The target is the flagellar biosynthesis protein FliS from a Paracoccaceae bacterium: MQFEKVAKAYRKTDMFGAAEARDPETVVIMVMDELIKAVKTFHKNISIKTGDLISRSKSFSRAISVIYMLQSSLDLERGEQIAYDLFRLYEFLRIHLIKDLRTGSVNKSSTALNSIVDIKTAWLNVAKD

The starting binder is a 78-residue minibinder: MSDEEEEREEILRIVKVLSENFGIDPAAQKQLVEKLLRRAENGNFPDLLRRLKKVLRVIARFRGSSFDEEFEEIFRDD

In silico complex, binder last:
């Protein structure tokens, strides 16, 4: 249900409807892309001295919101080990986004982002062709 | 059970697990399974299965890594 809210917001943004009706694998990629884009924008603007502070704040908040939606979609009571693995990865990213925000420099949130990119890439290879 | 039937069943199981954890609802899951199996019909079940196992393996990397160890330390200190 909560993941459908994120997917619905994406379909609303892409109101020409490519993801809504027929491509569930594409919706997953779109949500992961939104997270990756938000984190990359946050990293680009992370320095208080050189970054765009509005972009920094907005992209951080967006990343946290997408993480919350991804974590909320997991069934930790009935989920297999994979649900716990995903929850821990998302939580690691969340925690280190907060730490990197406080230090004003990119550190382990970059490592966590790379793991998300790897999952998206592997899923793309299932969905293509 | 033939090797192809075993591969097909394993594909169904993995797609179900991944779909549930990616938040794909049951109706959309059915569409995805049909699409993937149709694309693999001409002897491509081993390749599809390999790609699906790769997704599981990438996600599982978190288990037992320094990544996972650091995660446990962060939450233990609170």
């Amino acid at each position: 249900m909560q993941f459908e809210k994120v997917a619905k917001a994406y379909r609303k943004t892409d109101m020409f409807g490519a993801a809504e009706a027929r491509d569930p694998e594409t919706v997953v990629i779109m949500v992961m892309d939104e997270l990756i884009k938000a984190v990359k924008t946050f990293h680009k603007n992370i320095s208080i001295k050189t970054g765009d502070l509005i972009s920094r704040s907005k992209s951080f908040s967006r990343a946290i919101s997408v993480i919350y939606m991804l974590q909320s979609s997991l069934d930790l009571e009935r989920g297999e080990q994979i649900a716990y693995d995903l929850f821990r990865l998302y939580e690691f990213l969340r925690i280190h986004l907060i730490k990197d925000l406080r230090t004003g420099s990119v550190n382990k949130s970059s490592t966590a982002l790379n793991s998300i990119v790897d999952i998206k890439t592997a899923w793309l290879n299932v969905a293509k062709d | 059970m033939s090797d192809e039937e075993e591969e097909r069943e394993e594909i169904l199981r993995i797609v179900k697990v991944l779909s549930e954890n990616f938040g794909i609802d049951p109706a959309a899951q059915k569409q995805l399974v049909e699409k993937l199996l149709r694309r693999a019909e001409n002897g491509n079940f081993p390749d599809l299965l390999r790609r699906l196992k790769k997704v599981l393996r990438v996600i599982a990397r978190f288990r037992g890594s320094s990544f996972d160890e650091e995660f446990e330390e962060i939450f233990r200190d609170d």

The site is mostly helical. The binder's four helices cover nonpolar target residues such as V28, I82, L89, F92, I119, W123 and V126, and meet charged ones such as E25, D85, R88 and D118. Every structure and outcome here is computed, with no experiment to confirm it.

Each design alters the template, the best binder so far. Substituted residues are always the binder's, and the residues they touch are the target's.

Q: V17 touches target E80 and I82, L52 rests on V126, and K54 grazes A122. Might V17I+L52Y+K54L be expected to bind more poorly?

A: Yes, far poorer binding is expected, and no reliable pose emerges. Tyrosine may be too bulky beside V126, though any of the three could be responsible.

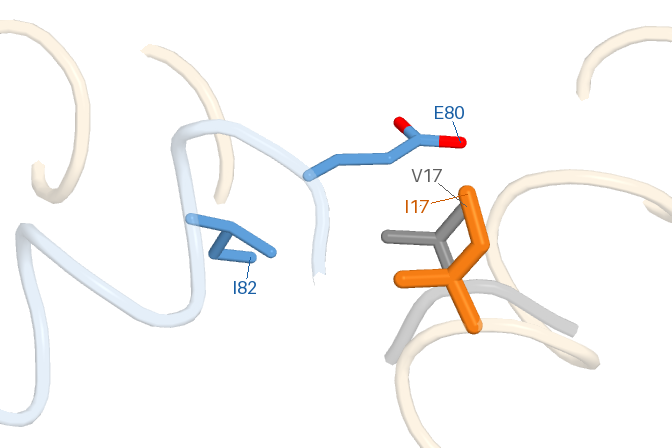
V17I overlaid on the template's pose near target E80 and I82, with the old side chain gray, the new one orange and target residues blue. These views use one predicted model apiece and draw its polar contacts as dashes; the text counts only contacts that most of the models share.

Q: Loop residue D25 has no steady partner, V58 touches target D118 and I119, and F67 covers L89, F92 and T111. Is D25S+V58L+F67M an upgrade?

A: No, more of a predicted sidegrade, so the template stays. L58 keeps both partners, while M67 settles on none. A new backbone hydrogen bond from binder G23 to target F3 may compensate.

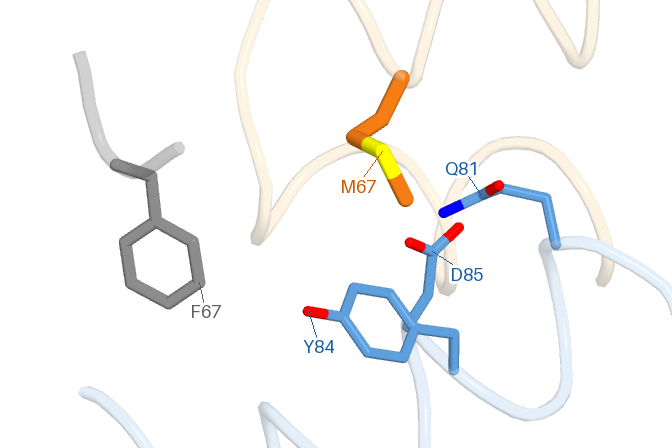
F67M near target Q81, Y84 and D85, with the old binder overlaid on the new pose.

Q: Besides the contacts of V17 and F67, the template has a salt bridge from E72 to target R88. What happens to binding with V17L+F67M+E72D?

A: Binding probably improves, and this becomes the template. L17 touches G79 and E80, D72 keeps the bridge, and M67 now reaches L89, F92, T111 and A112. Flexible methionine may suit this patch, but it brought no net gain in the previous design, so the credit belongs to the combination.

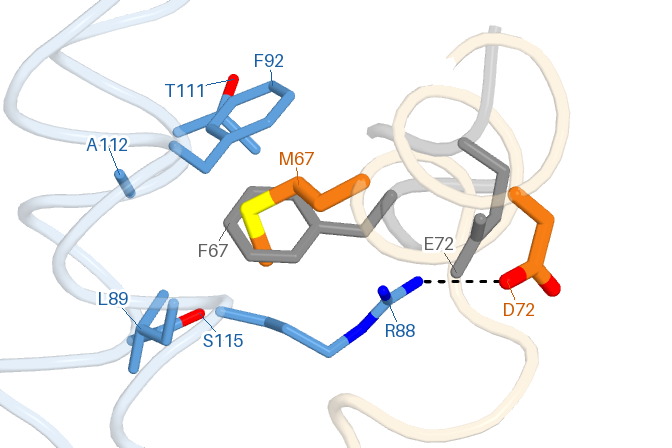
F67M and E72D with target R88, L89, F92, T111 and A112.

Q: R39 hydrogen-bonds to the backbone of target A127, L52 touches V126, and V55 lies against A122 and W123. Might R39N+L52N+V55I be expected to weaken binding?

A: Yes, much weaker binding is expected, with no dependable pose. Asparagine plausibly lacks both arginine's reach and leucine's nonpolar surface.

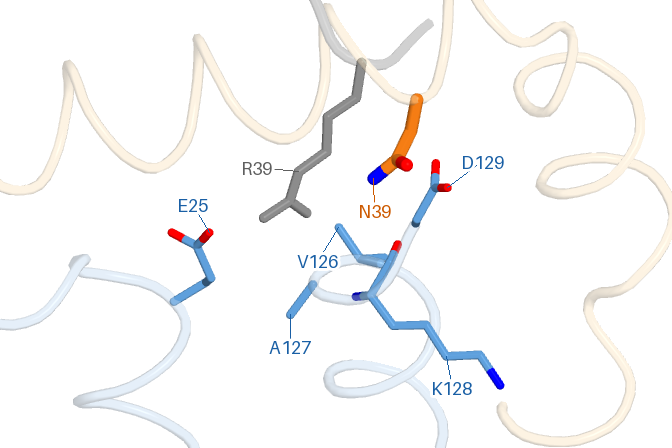
R39N overlaid on the template's pose near target V126, A127, K128 and D129.

Q: F22 sits against target V28, M32 and W123, while V55 and V58 line helix 3 opposite D118 to W123. Is F22M+V55I+V58I an upgrade?

A: No, a large predicted downgrade. All three keep their partners and I55 adds V126, so the contacts do not explain it. The fit may depend on side-chain shape.

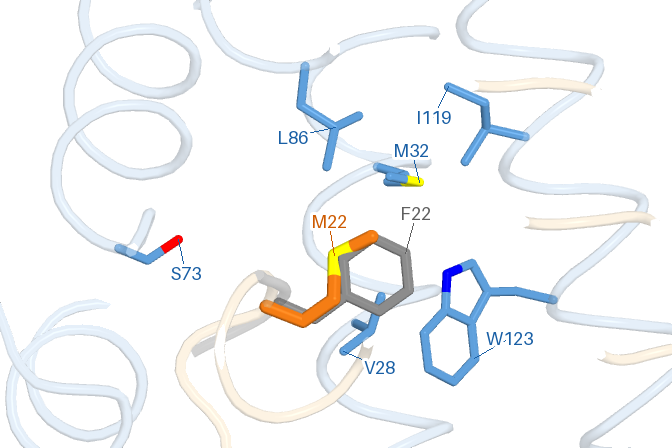
F22M with target V28, M32 and W123.

Q: L17 touches target G79 and E80, R39 bonds to the A127 backbone, and R51 bonds to the N125 and K128 backbones while touching V126. What happens with L17S+R39H+R51A?

A: Binding probably deteriorates sharply. H39 finds the K128 backbone, but S17 and A51 only brush the target, likely being too short to replace the lost packing and hydrogen bonds.

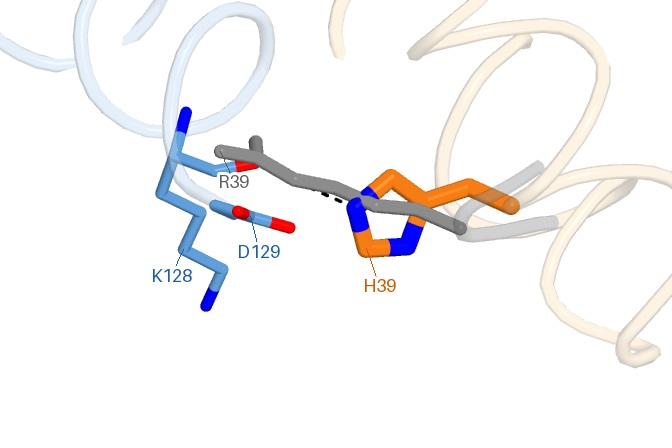
R39H near target K128 and D129, with the old binder overlaid on the new pose.

Q: N21 bonds to the backbones of target G79 and A83, R39 and R51 hold the chain's end, and V58 touches D118 and I119. Might N21A+R39K+R51K+V58L be expected to bind more poorly?

A: No; predicted binding is similar, and the template stays. A21 nestles against I82 and A83, K39 bonds to the K128 backbone, K51 retains only V126, and L58 keeps its partners. Binder F22 gains L86 and I119, perhaps offsetting the lost hydrogen bonds.

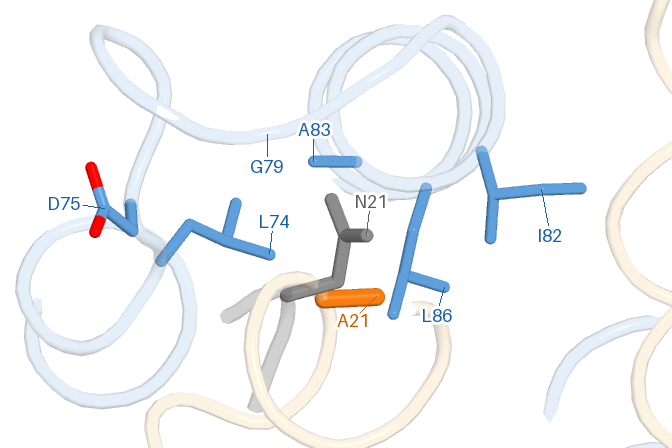
N21A with target G79, I82, A83 and L86.

Q: L17 lies by target G79 and E80, L32 touches E25 and W123, and K35 forms salt bridges with D23 and E25. Is L17E+L32P+K35H an upgrade?

A: No, a steep predicted downgrade without a trustworthy pose. Proline could disrupt helix 2, glutamate could repel E80, and mostly neutral histidine is a poor partner for acids.

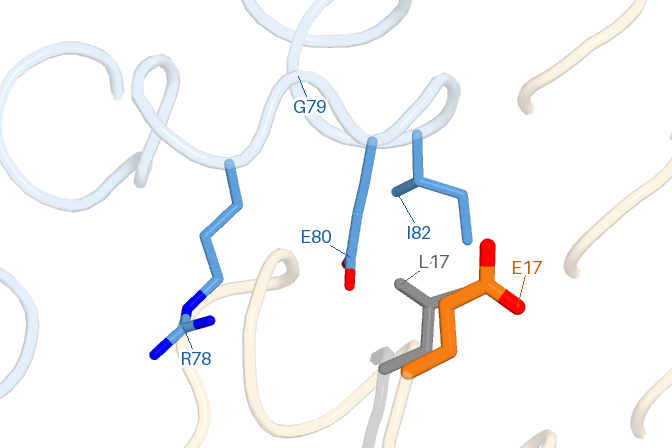
L17E with target R78, G79, E80 and I82.

Q: L18 touches target W123, R51 bonds to the N125 and K128 backbones, L56 touches I82, and A60 skims I82 and D85. What happens with L18Y+R51L+L56V+A60M?

A: Binding probably falls a long way, and the binder cannot be placed with confidence. Larger residues at 18 and 60 may crowd the interface, and leucine's side chain cannot make R51's hydrogen bonds.

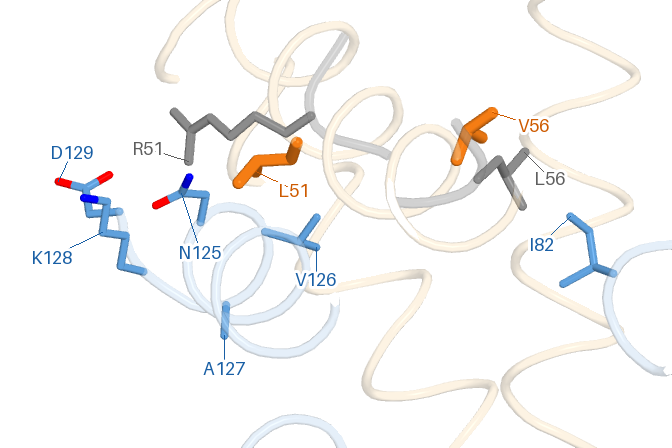
R51L and L56V overlaid on the template's pose near target I82, N125, V126 and K128.

Q: L17 touches target G79 and E80, loop residue R63 pairs with D85, and E70 bonds to H96 and pairs with K108. Might L17R+R63H+E70Y be expected to weaken binding?

A: Yes, poorer binding is expected. R17 makes only glancing contact, H63 hydrogen-bonds to D85 and R88, and Y70 leans on F92 and K108. Both original salt bridges disappear, a likely cost.

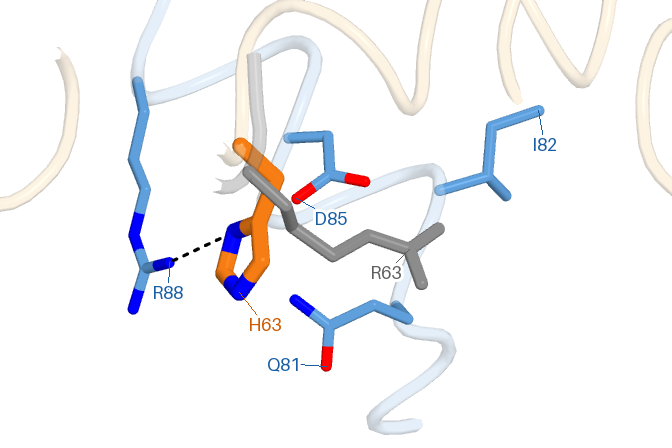
R63H with target Q81, D85 and R88.

Q: L52 rests on target V126, R61 pairs with D118, and R63 pairs with D85. Is L52A+R61L+R63K an upgrade?

A: No, a major predicted downgrade. A52 scarcely reaches V126, L61 has no steady partner, and K63 touches D85 without a salt bridge. Losing nonpolar cover and two charge pairs together probably accounts for it.

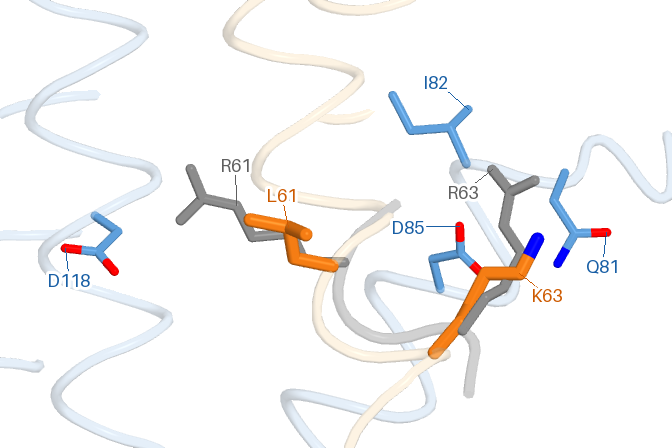
R63K and R61L with target Q81, D85 and D118.

Q: S19 has no steady partner, E20 brushes the target's S73 to G79 stretch, A60 skims I82 and D85, and F71 touches R88 and E91. What happens with S19A+E20G+A60S+F71M?

A: Binding probably improves, giving a new template. M71 touches E91, F92 and I95, while the other three make little or no contact. Methionine may fit the nonpolar patch better, and G20 removes an acid near target D75, but neither effect is isolated.

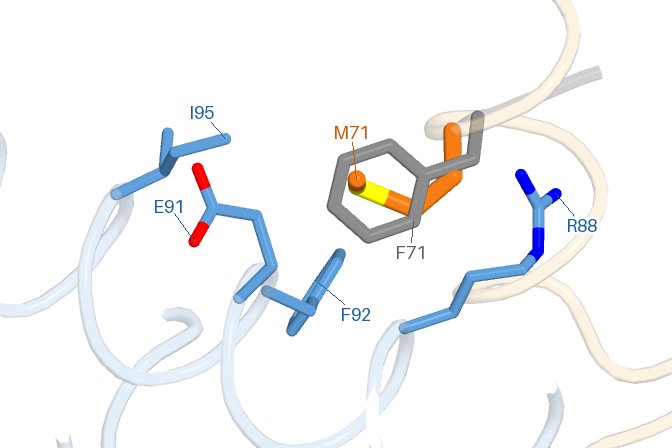
F71M with target R88, E91, F92 and I95.

Q: L18 touches target W123, N21 bonds to the D75 and G79 backbones, and F22 spans V28, M32 and W123. Might L18I+N21H+F22I be expected to bind more poorly?

A: Yes, far poorer binding is expected. I18 keeps W123 and H21 lies against G79, I82, A83 and L86, but I22 retains only V28. Branched isoleucine seems unable to fill the ring's place.

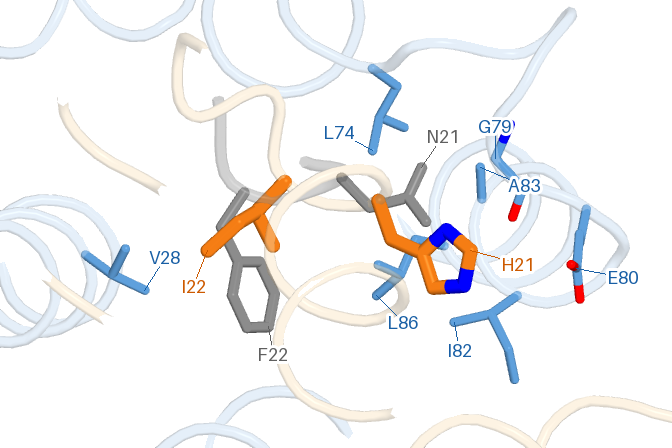
N21H and F22I with target V28, G79, I82, A83 and L86.

Q: I59 touches target I82, L86 and I119, D68 holds R88 by a salt bridge and a backbone hydrogen bond, and F75 grazes R88. Is I59M+D68E+F75R an upgrade?

A: No, a predicted downgrade. M59 keeps its partners, E68 keeps only the salt bridge, and R75 finds no steady contact. A positive charge near R88 may be unwelcome.

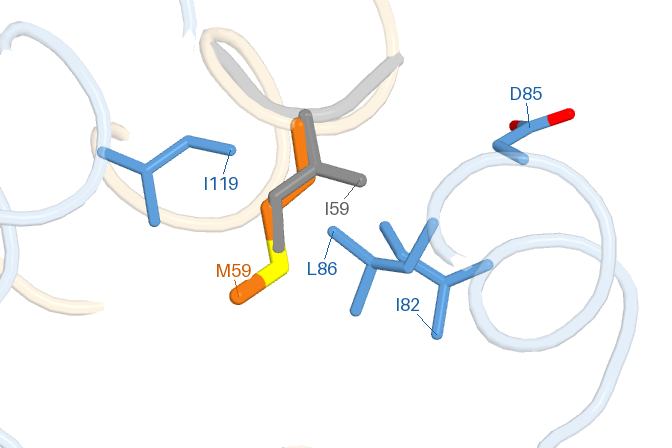
I59M with target I82, L86 and I119.

Q: R51 bonds to the target's N125 backbone, F62 covers D85, R88 and L89, R63 pairs with D85, and E70 reaches F92, H96, K99 and K108. What happens with R51E+F62E+R63Y+E70D?

A: Binding probably deteriorates greatly, and the pose shifts. E51 hardly makes contact, E62 has no steady partner, Y63 moves to S115, and the shorter D70 keeps only F92 and K108. Replacing a ring with an acid beside D85 is one plausible cause.

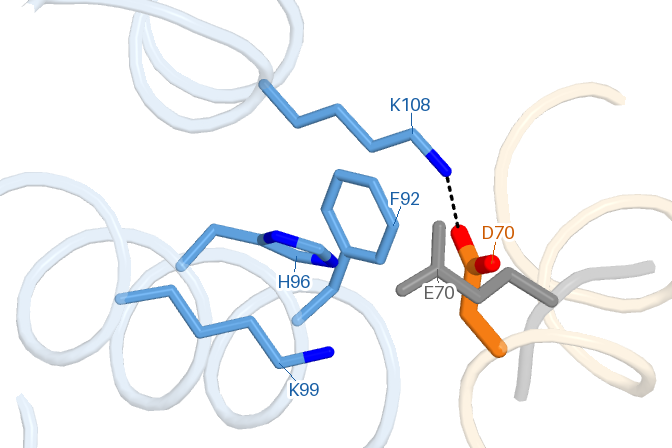
E70D with target F92, H96, K99 and K108.

Q: N21 bonds to the backbones of target D75 and G79, A28 touches P24, and F75 grazes R88. Might N21A+A28D+F75E be expected to weaken binding?

A: No; predicted binding is better, and the substitutions are kept. A21 fits against I82 and A83, D28 still touches P24, and E75 forms a salt bridge with R88. That pairing suits the poorer result with R75, although both designs carry other changes.

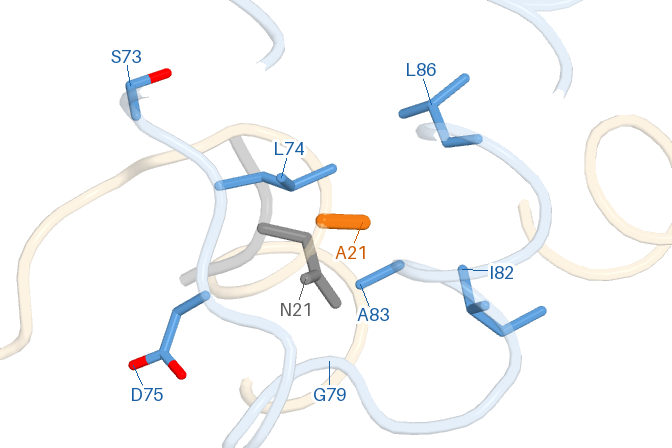
N21A with target D75, G79, I82 and A83.

This last design is the best overall, with a confident modelled interface and far better predicted binding than the start. It carries V17L+S19A+E20G+N21A+A28D+A60S+F67M+F71M+E72D+F75E.

Its sequence is: MSDEEEEREEILRIVKLLAGAFGIDPADQKQLVEKLLRRAENGNFPDLLRRLKKVLRVISRFRGSSMDEEMDEIERDD

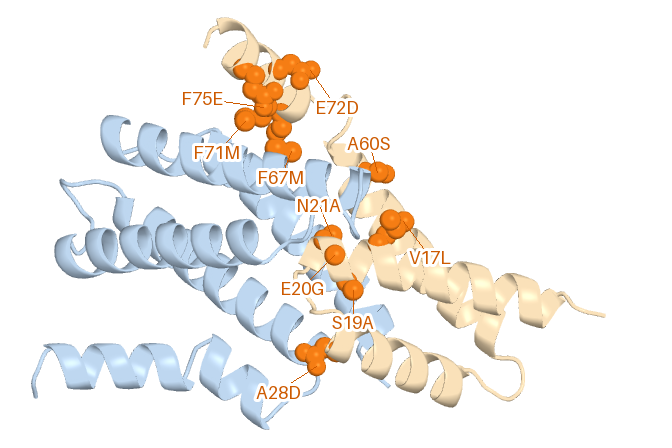
The final complex, with the target pale blue, the binder pale orange and side chains that differ from the start as orange spheres.

Since substitutions always come in groups, preferences at single positions are inferences. The predictions favor keeping the binder's nonpolar core: F22 against target V28, M32 and W123, supported by L18, L32 and V55, with L52 on V126, I59 on I82 and I119, and F62 on L89. Leucine at 17 and small residues at 20 and 21 suit the target's D75 to A83 stretch, and methionines at 67 and 71 suit the patch around F92.

Around that core, they favor complementary charges: binder K35 facing target D23 and E25, R63 facing D85, E70 facing K108, and acids at 68, 72 and 75 around R88. Long basic side chains at 39 and 51 suit the target's C-terminal end. They disfavor designs that replace F22 or L52, put proline in helix 2, strip away salt bridges, or set like charges face to face.